User: What surface does this nanobody cover on its target, an orphan protein from Gammaproteobacteria?

Target: MKIELKLLIIFCTCYALPSHAWWLVSTNTTAALTSANADVSDKAHNEWLTKRFSKQHQQLMPIVAVADMFFSCNQVRASDKVDYKLNYLITEMDKNILAEKLAACLAEDSMKSDVALNFGLFGCFHQQLAHLSKVEREQKMLLVKKSVSALSREERQKSFTQCVTQQSIHYLK

Starting nanobody: QLQLVESGGGLVQAGGSMRLSCAASRNIINYVIGWHRQAPGKQRELVAKIQGSSTDYADSVKGRFTISRDNTKNTVYLQMNSLKVEDTAVYYCAAGHPLLELEYWGQGTQVTVSS

Here is the predicted structure of the unmutated complex.
């Protein structure tokens, strides 16, 4: 009896929170990323793909974004001595641990900062260039860094959302 | 796991003031932090939330309650002024990670406002 009442309380709390969670700034996590890039163009093809896999893709995008930020941050700042691969961060790492690692790596910068946005972009593009040799990839990443420094925050947010959208397709089952 | 511990509750007379504290065991810079309350026989309601420097309040407490955070101490505060008997409730601190959908709750602190 007590166990079932506790389970009912937990169940009610969980369901009351996921649909209209008090901690969402917008309707959901995918919409929060999308609203940061409000003037998205090139909708037709991306919308068709997203509708086909919409729920799984929407759930993956925020996880992929956080993993990109930590991956790139750790490459630069070495907050953790382990050289994590992006696939492990996205598919295997516990979300509580991933959240803690990102916060530790960013130090005083929040995940909404320009610093975090740049790390996310570099992490995402690093994976898109994974087909290249290590030398070629490093050379292209220098060009990516230079290009990113020339973009406005709005342009970088749009670019990051587009990159994560494409990157997350790789993890669809 | 992120742990949240509320303190500062107790008995206060109507018209009085009280400050609640919520101490977090980990860095909370990326979390939305909220104070919720549950009066006897009522559903739990969001009272105030803070994300970065952005704050939001329930209509019933606007102008009387102020949420603030000190990230160097991993602590969030709820300053409650001009307290009313209807503010009597258990107050809960909660934290939500908007991207990873992680959510944590404290055990609550009783606030009792006597007339």

Advisor: It covers a largely nonpolar helical patch around target P62, I63, V66 and A99, edged by K95, N96 and E100, and a loop carrying S110 and M111. It also reaches target W22 and W23. Numbering is sequential along each chain and follows no antibody scheme. All structures and binding effects here are computed, with no experimental test behind them.

User: What happens with G to D at position 96 and E to G at position 101 of the binder?

Advisor: In CDR3, G96 grazes target W22 and W23, and E101 rests against W23. The pair is predicted to stabilize the complex and becomes the running best. Neither new residue keeps a steady target contact. Binder V32 also loses W23, while framework H36 and L46 lose W22. These losses do not explain the gain, and neither mutation can be credited alone.

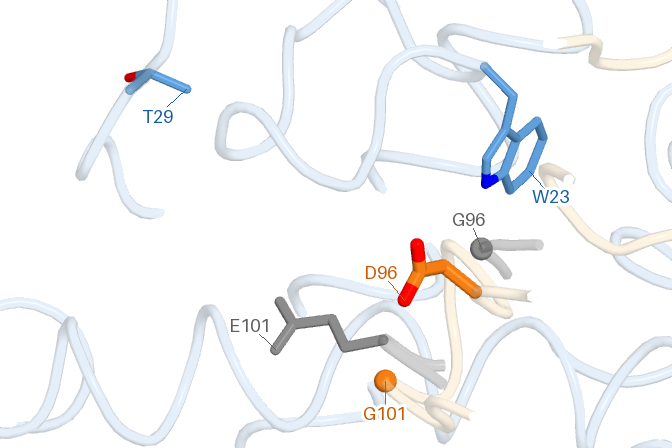
G to D at position 96 and E to G at position 101 near target W23 and T29, with old side chains gray, new ones orange and target residues blue. The close-ups each come from a single predicted structure, whose polar contacts are dashed; the text follows the consensus of the predictions, so the two can differ.

User: And N to L at position 30?

Advisor: N30, in CDR1, lies against target M111 and hydrogen-bonds to its backbone. The variant scores far below the running best and has no reliable pose. Leucine's side chain cannot form that bond, which probably explains the loss.

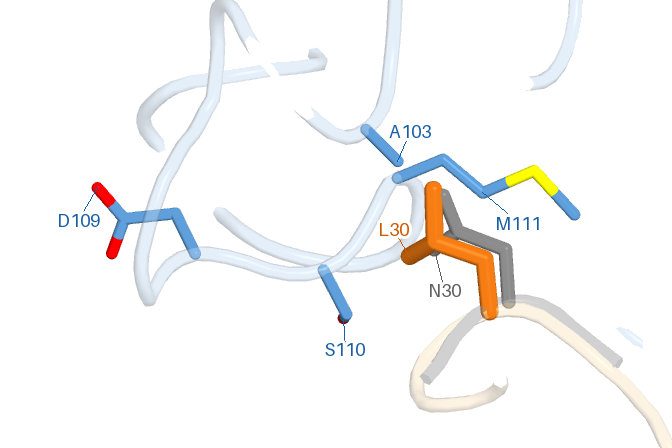
N to L at position 30, overlaid on the earlier pose, near target S110 and M111.

User: What about I to N at position 29?

Advisor: I29, also in CDR1, leans on target S110. This mutation is predicted to impair binding severely, leaving the nanobody's placement uncertain. A smaller, polar side chain may fit the target loop less snugly.

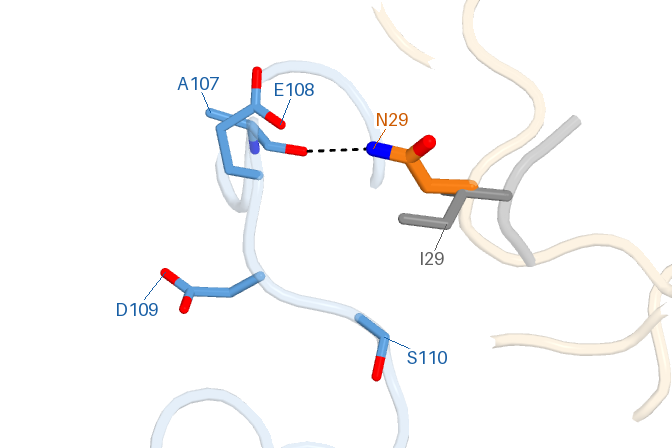
I to N at position 29 beside target A107, E108, D109 and S110.

User: What does Q to D at position 51 do?

Advisor: Q51, in CDR2, only brushes target K112. The variant scores above the running best and replaces it, so D51 is carried forward with D96 and G101. The aspartate forms a salt bridge with target K112. Turning a marginal neutral contact into a pair of opposite charges is the likely benefit.

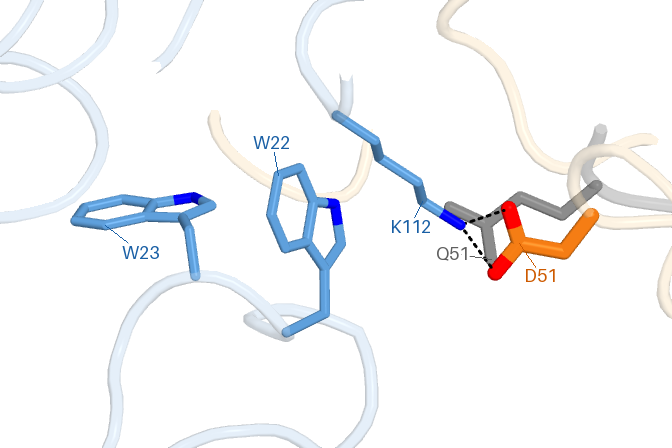
Q to D at position 51 with target W22, W23 and K112.

User: How about N to D at position 30 with H to F at position 97?

Advisor: Both binder residues meet target M111: N30 bonds to its backbone, and H97 presses against it from CDR3. Together the mutations are predicted to destabilize the complex greatly, and no dependable pose emerges. Aspartate lacks asparagine's hydrogen-bond donor and phenylalanine lacks histidine's polar nitrogens, so either could be responsible.

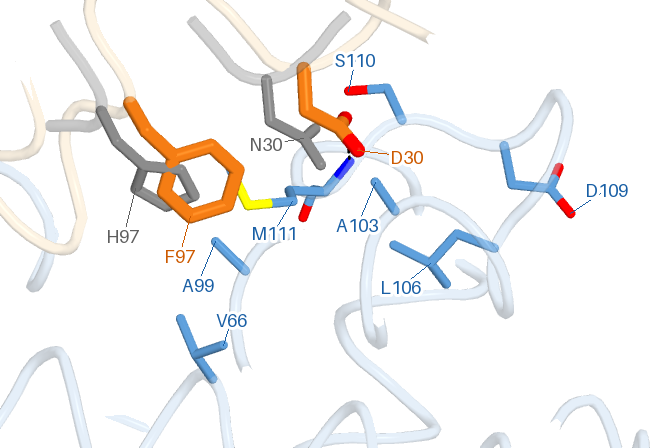
N to D at position 30 and H to F at position 97 near target V66, D109 and M111.

User: And I to V at position 29 with Y to S at position 31?

Advisor: In CDR1, I29 contacts target S110, while Y31 skims target A99. This variant scores far below the running best, with its position unresolved. Both side chains shrink, which might loosen the packing of CDR1, but their effects cannot be separated.

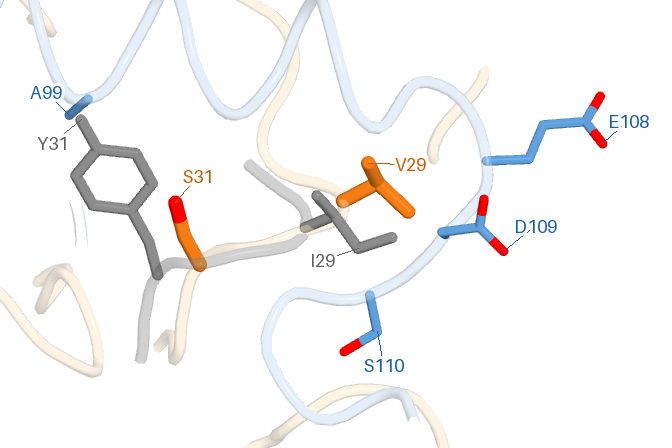
I to V at position 29 and Y to S at position 31 near target A99 and S110.

User: What about K to L at position 49 with H to W at position 97?

Advisor: In the running best, K49 of CDR2 has no lasting target contact, and H97 sits against target M111. Predicted binding is heavily impaired, and the new contacts are uncertain. Tryptophan may be too bulky here, although the CDR2 mutation could also contribute.

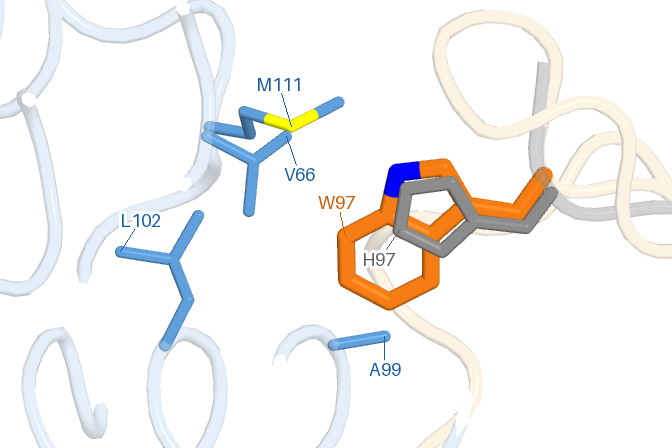
H to W at position 97 among target V66, A99, L102 and M111.

User: What follows from I to T at position 29 and L to R at position 100?

Advisor: Binder I29 touches target S110, and L100 of CDR3 nestles among target I63, V66 and A99. The combination is predicted to destabilize the complex sharply and yields no trustworthy pose. Placing a charge in that nonpolar patch is plausibly costly, and threonine also offers less packing surface than isoleucine.

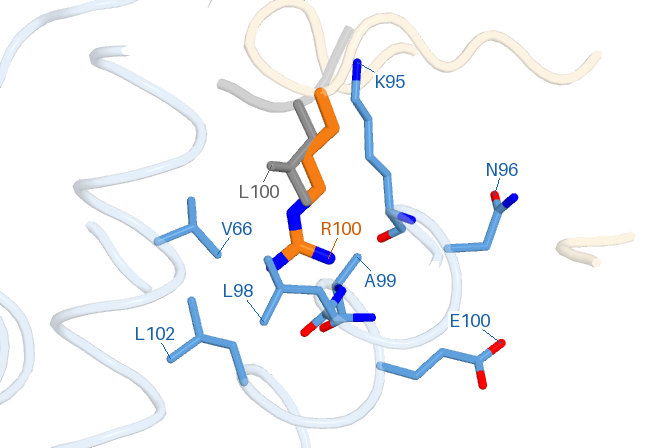
L to R at position 100, overlaid on the earlier pose, near target V66, K95 and A99.

User: And L to R at position 99 with L to I at position 100?

Advisor: These CDR3 leucines cover adjoining spots, L99 on target P62, V66 and M111, and L100 on target I63, V66 and A99. The variant scores far below the running best and cannot be placed reliably. Arginine seems poorly suited to such hydrophobic neighbors, though the isoleucine may matter too.

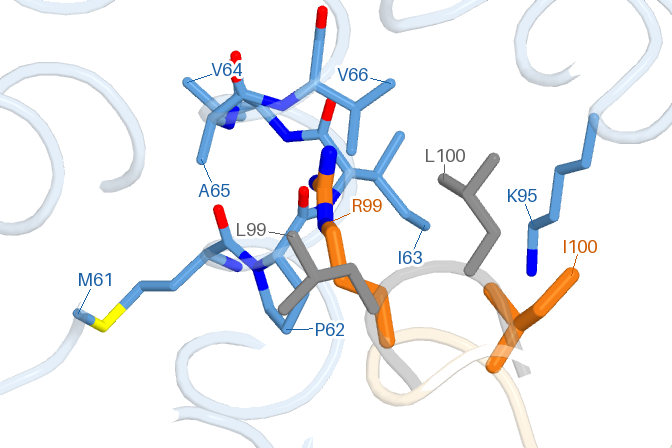
L to R at position 99 and L to I at position 100, overlaid on the earlier pose, near target P62, I63 and V66.

User: How about D to G at position 51 with L to I at position 99?

Advisor: Binder D51 pairs with target K112, and L99 lies against target P62, V66 and M111. These mutations are predicted to impair binding greatly, leaving the arrangement unclear. Glycine cannot make the salt bridge, and isoleucine branches closer to the backbone than leucine. Either or both could account for the drop.

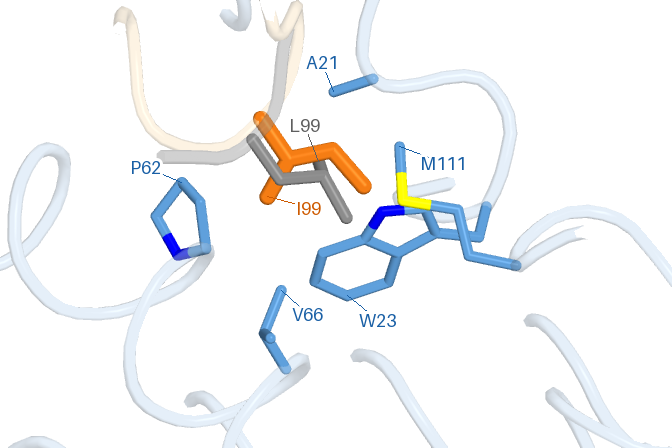
L to I at position 99, overlaid on the earlier pose, near target P62, V66 and M111.

User: What does L to Q at position 102 do?

Advisor: Binder L102, in CDR3, rests on target K95 and N96. Glutamine is predicted to destabilize the complex strongly, with no convincing pose. Although those target residues are polar, leucine may be covering their carbon portions, a job less suited to an amide.

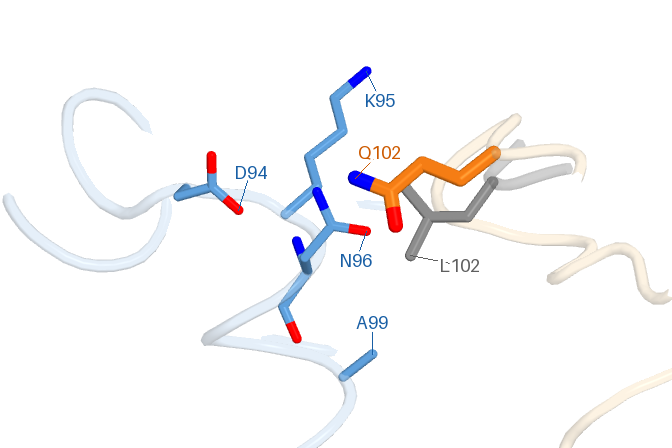
L to Q at position 102, overlaid on the earlier pose, beside target K95 and N96.

User: And N to I at position 30?

Advisor: Binder N30 supplies the hydrogen bond to the backbone of target M111. With isoleucine, the design scores far below the running best and its placement is doubtful. As with leucine, nonpolar bulk appears unable to stand in for the amide.

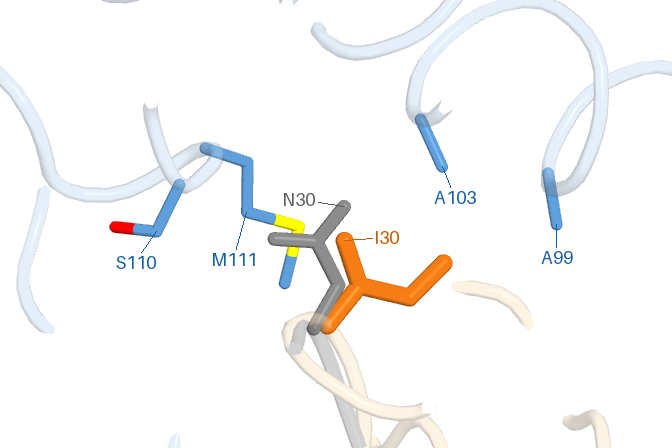
N to I at position 30, overlaid on the earlier pose, near target A103, S110 and M111.

User: What about H to N at position 97?

Advisor: Binder H97 lies alongside target M111. This mutation alone is predicted to impair binding severely, and no clear pose results. Asparagine keeps some polarity but loses the ring. Since the variants with larger rings also fare poorly, histidine's particular size and shape may be what fits.

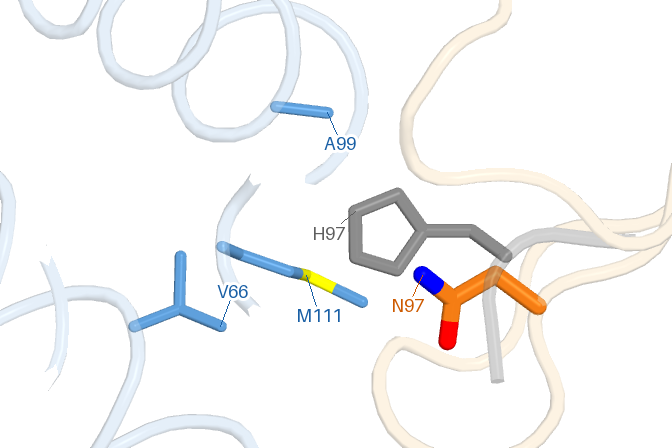
H to N at position 97, overlaid on the earlier pose, near target V66, A99 and M111.

User: How do N to Y at position 27 and L to F at position 102 fare?

Advisor: N27, in CDR1, just reaches target A107, while binder L102 covers target K95 and N96. The pair scores far below the running best, without a settled orientation. Larger aromatic rings might crowd the interface, but which one matters is unknown.

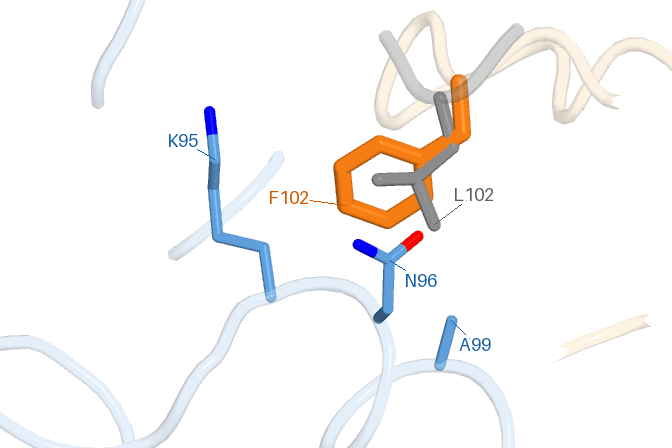
L to F at position 102 beside target K95, N96 and A99.

User: And N to F at position 27 with L to Y at position 99?

Advisor: Binder N27 lightly touches target A107, and L99 meets target P62, V66 and M111. The complex is predicted to be greatly destabilized. F27 now contacts target A103 and A104, while Y99 keeps leucine's partners and adds target A65. The nanobody shifts, so its L100 gains target K95 and its P98 loses target M111. The rings may push it out of a better fit despite the added contacts.

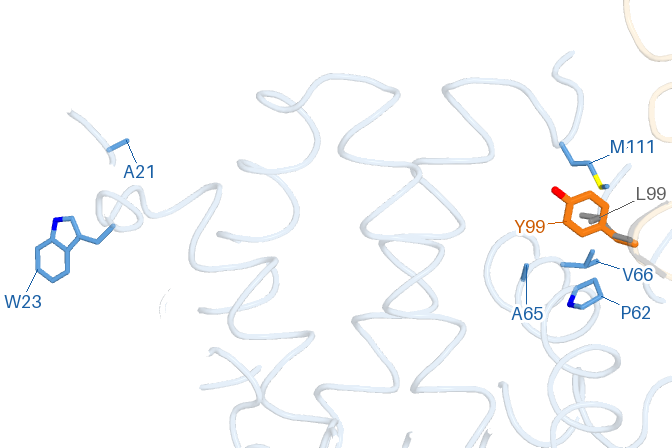
L to Y at position 99 near target P62, A65, V66 and M111.

User: What about L to M at position 100 with Y to N at position 104?

Advisor: In CDR3, L100 fits against target I63, V66 and A99, and Y104 hydrogen-bonds to target N96. Predicted binding is badly impaired, and the geometry is uncertain. Asparagine may be too short to reach target N96, and flexible methionine may fill leucine's place less well. Neither effect is isolated.

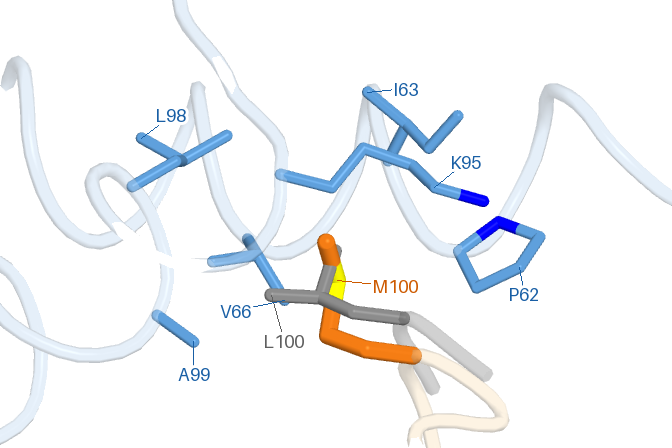
L to M at position 100 among target I63, V66, L98 and A99.

User: What does L to I at position 100 do by itself?

Advisor: Binder L100 occupies the patch formed by target I63, V66 and A99. The variant scores far below the running best and lacks a credible pose. Isoleucine matches leucine in size and is similarly hydrophobic, so the position of the branch probably matters, either for packing or for the shape of CDR3.

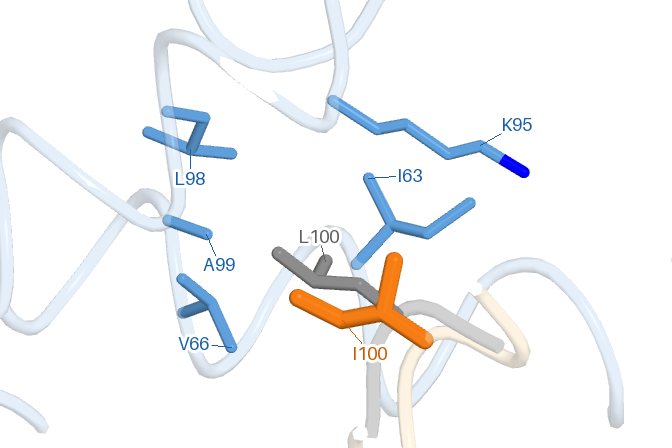
L to I at position 100, overlaid on the earlier pose, near target I63, V66 and A99.

User: Which design is best overall?

Advisor: It combines G to D at position 96, E to G at position 101 and Q to D at position 51. It scores far above the start, and its interface is predicted with moderate confidence.

Final nanobody: QLQLVESGGGLVQAGGSMRLSCAASRNIINYVIGWHRQAPGKQRELVAKIDGSSTDYADSVKGRFTISRDNTKNTVYLQMNSLKVEDTAVYYCAADHPLLGLEYWGQGTQVTVSS

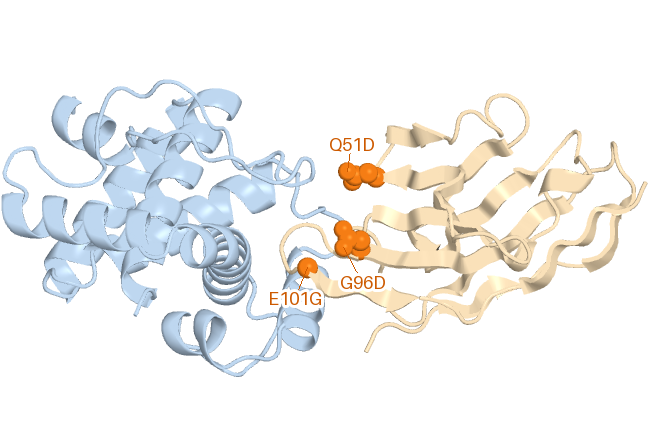
The whole final complex, with the target pale blue, the binder pale orange and the side chains that differ from the start as orange spheres.

User: What does this target want from a binder?

Advisor: The predictions favor CDR3 leucines against the target's helices: L99 on P62, V66 and M111, L100 on I63, V66 and A99, and L102 on K95 and N96. Single mutations support binder L100 and L102, whereas L99 changes only alongside other positions.

Along the target loop, they favor binder I29 against S110, the N30 amide bonded to the M111 backbone, H97 against M111, and a negative charge at binder position 51 facing K112. Binder D96 and G101 are favored as a pair, despite making no steady contact. The modeled interface also includes binder R26 paired with target E100, P98 against target M111 and Y104 bonded to target N96, though no variant isolates their contributions.

The predictions argue against nonpolar replacements for binder N30, amides in place of I29, H97 or L102, and even isoleucine for L100. Less directly, the paired mutations suggest avoiding arginine at binder positions 99 and 100, and larger aromatic rings at 27, 97, 99 and 102.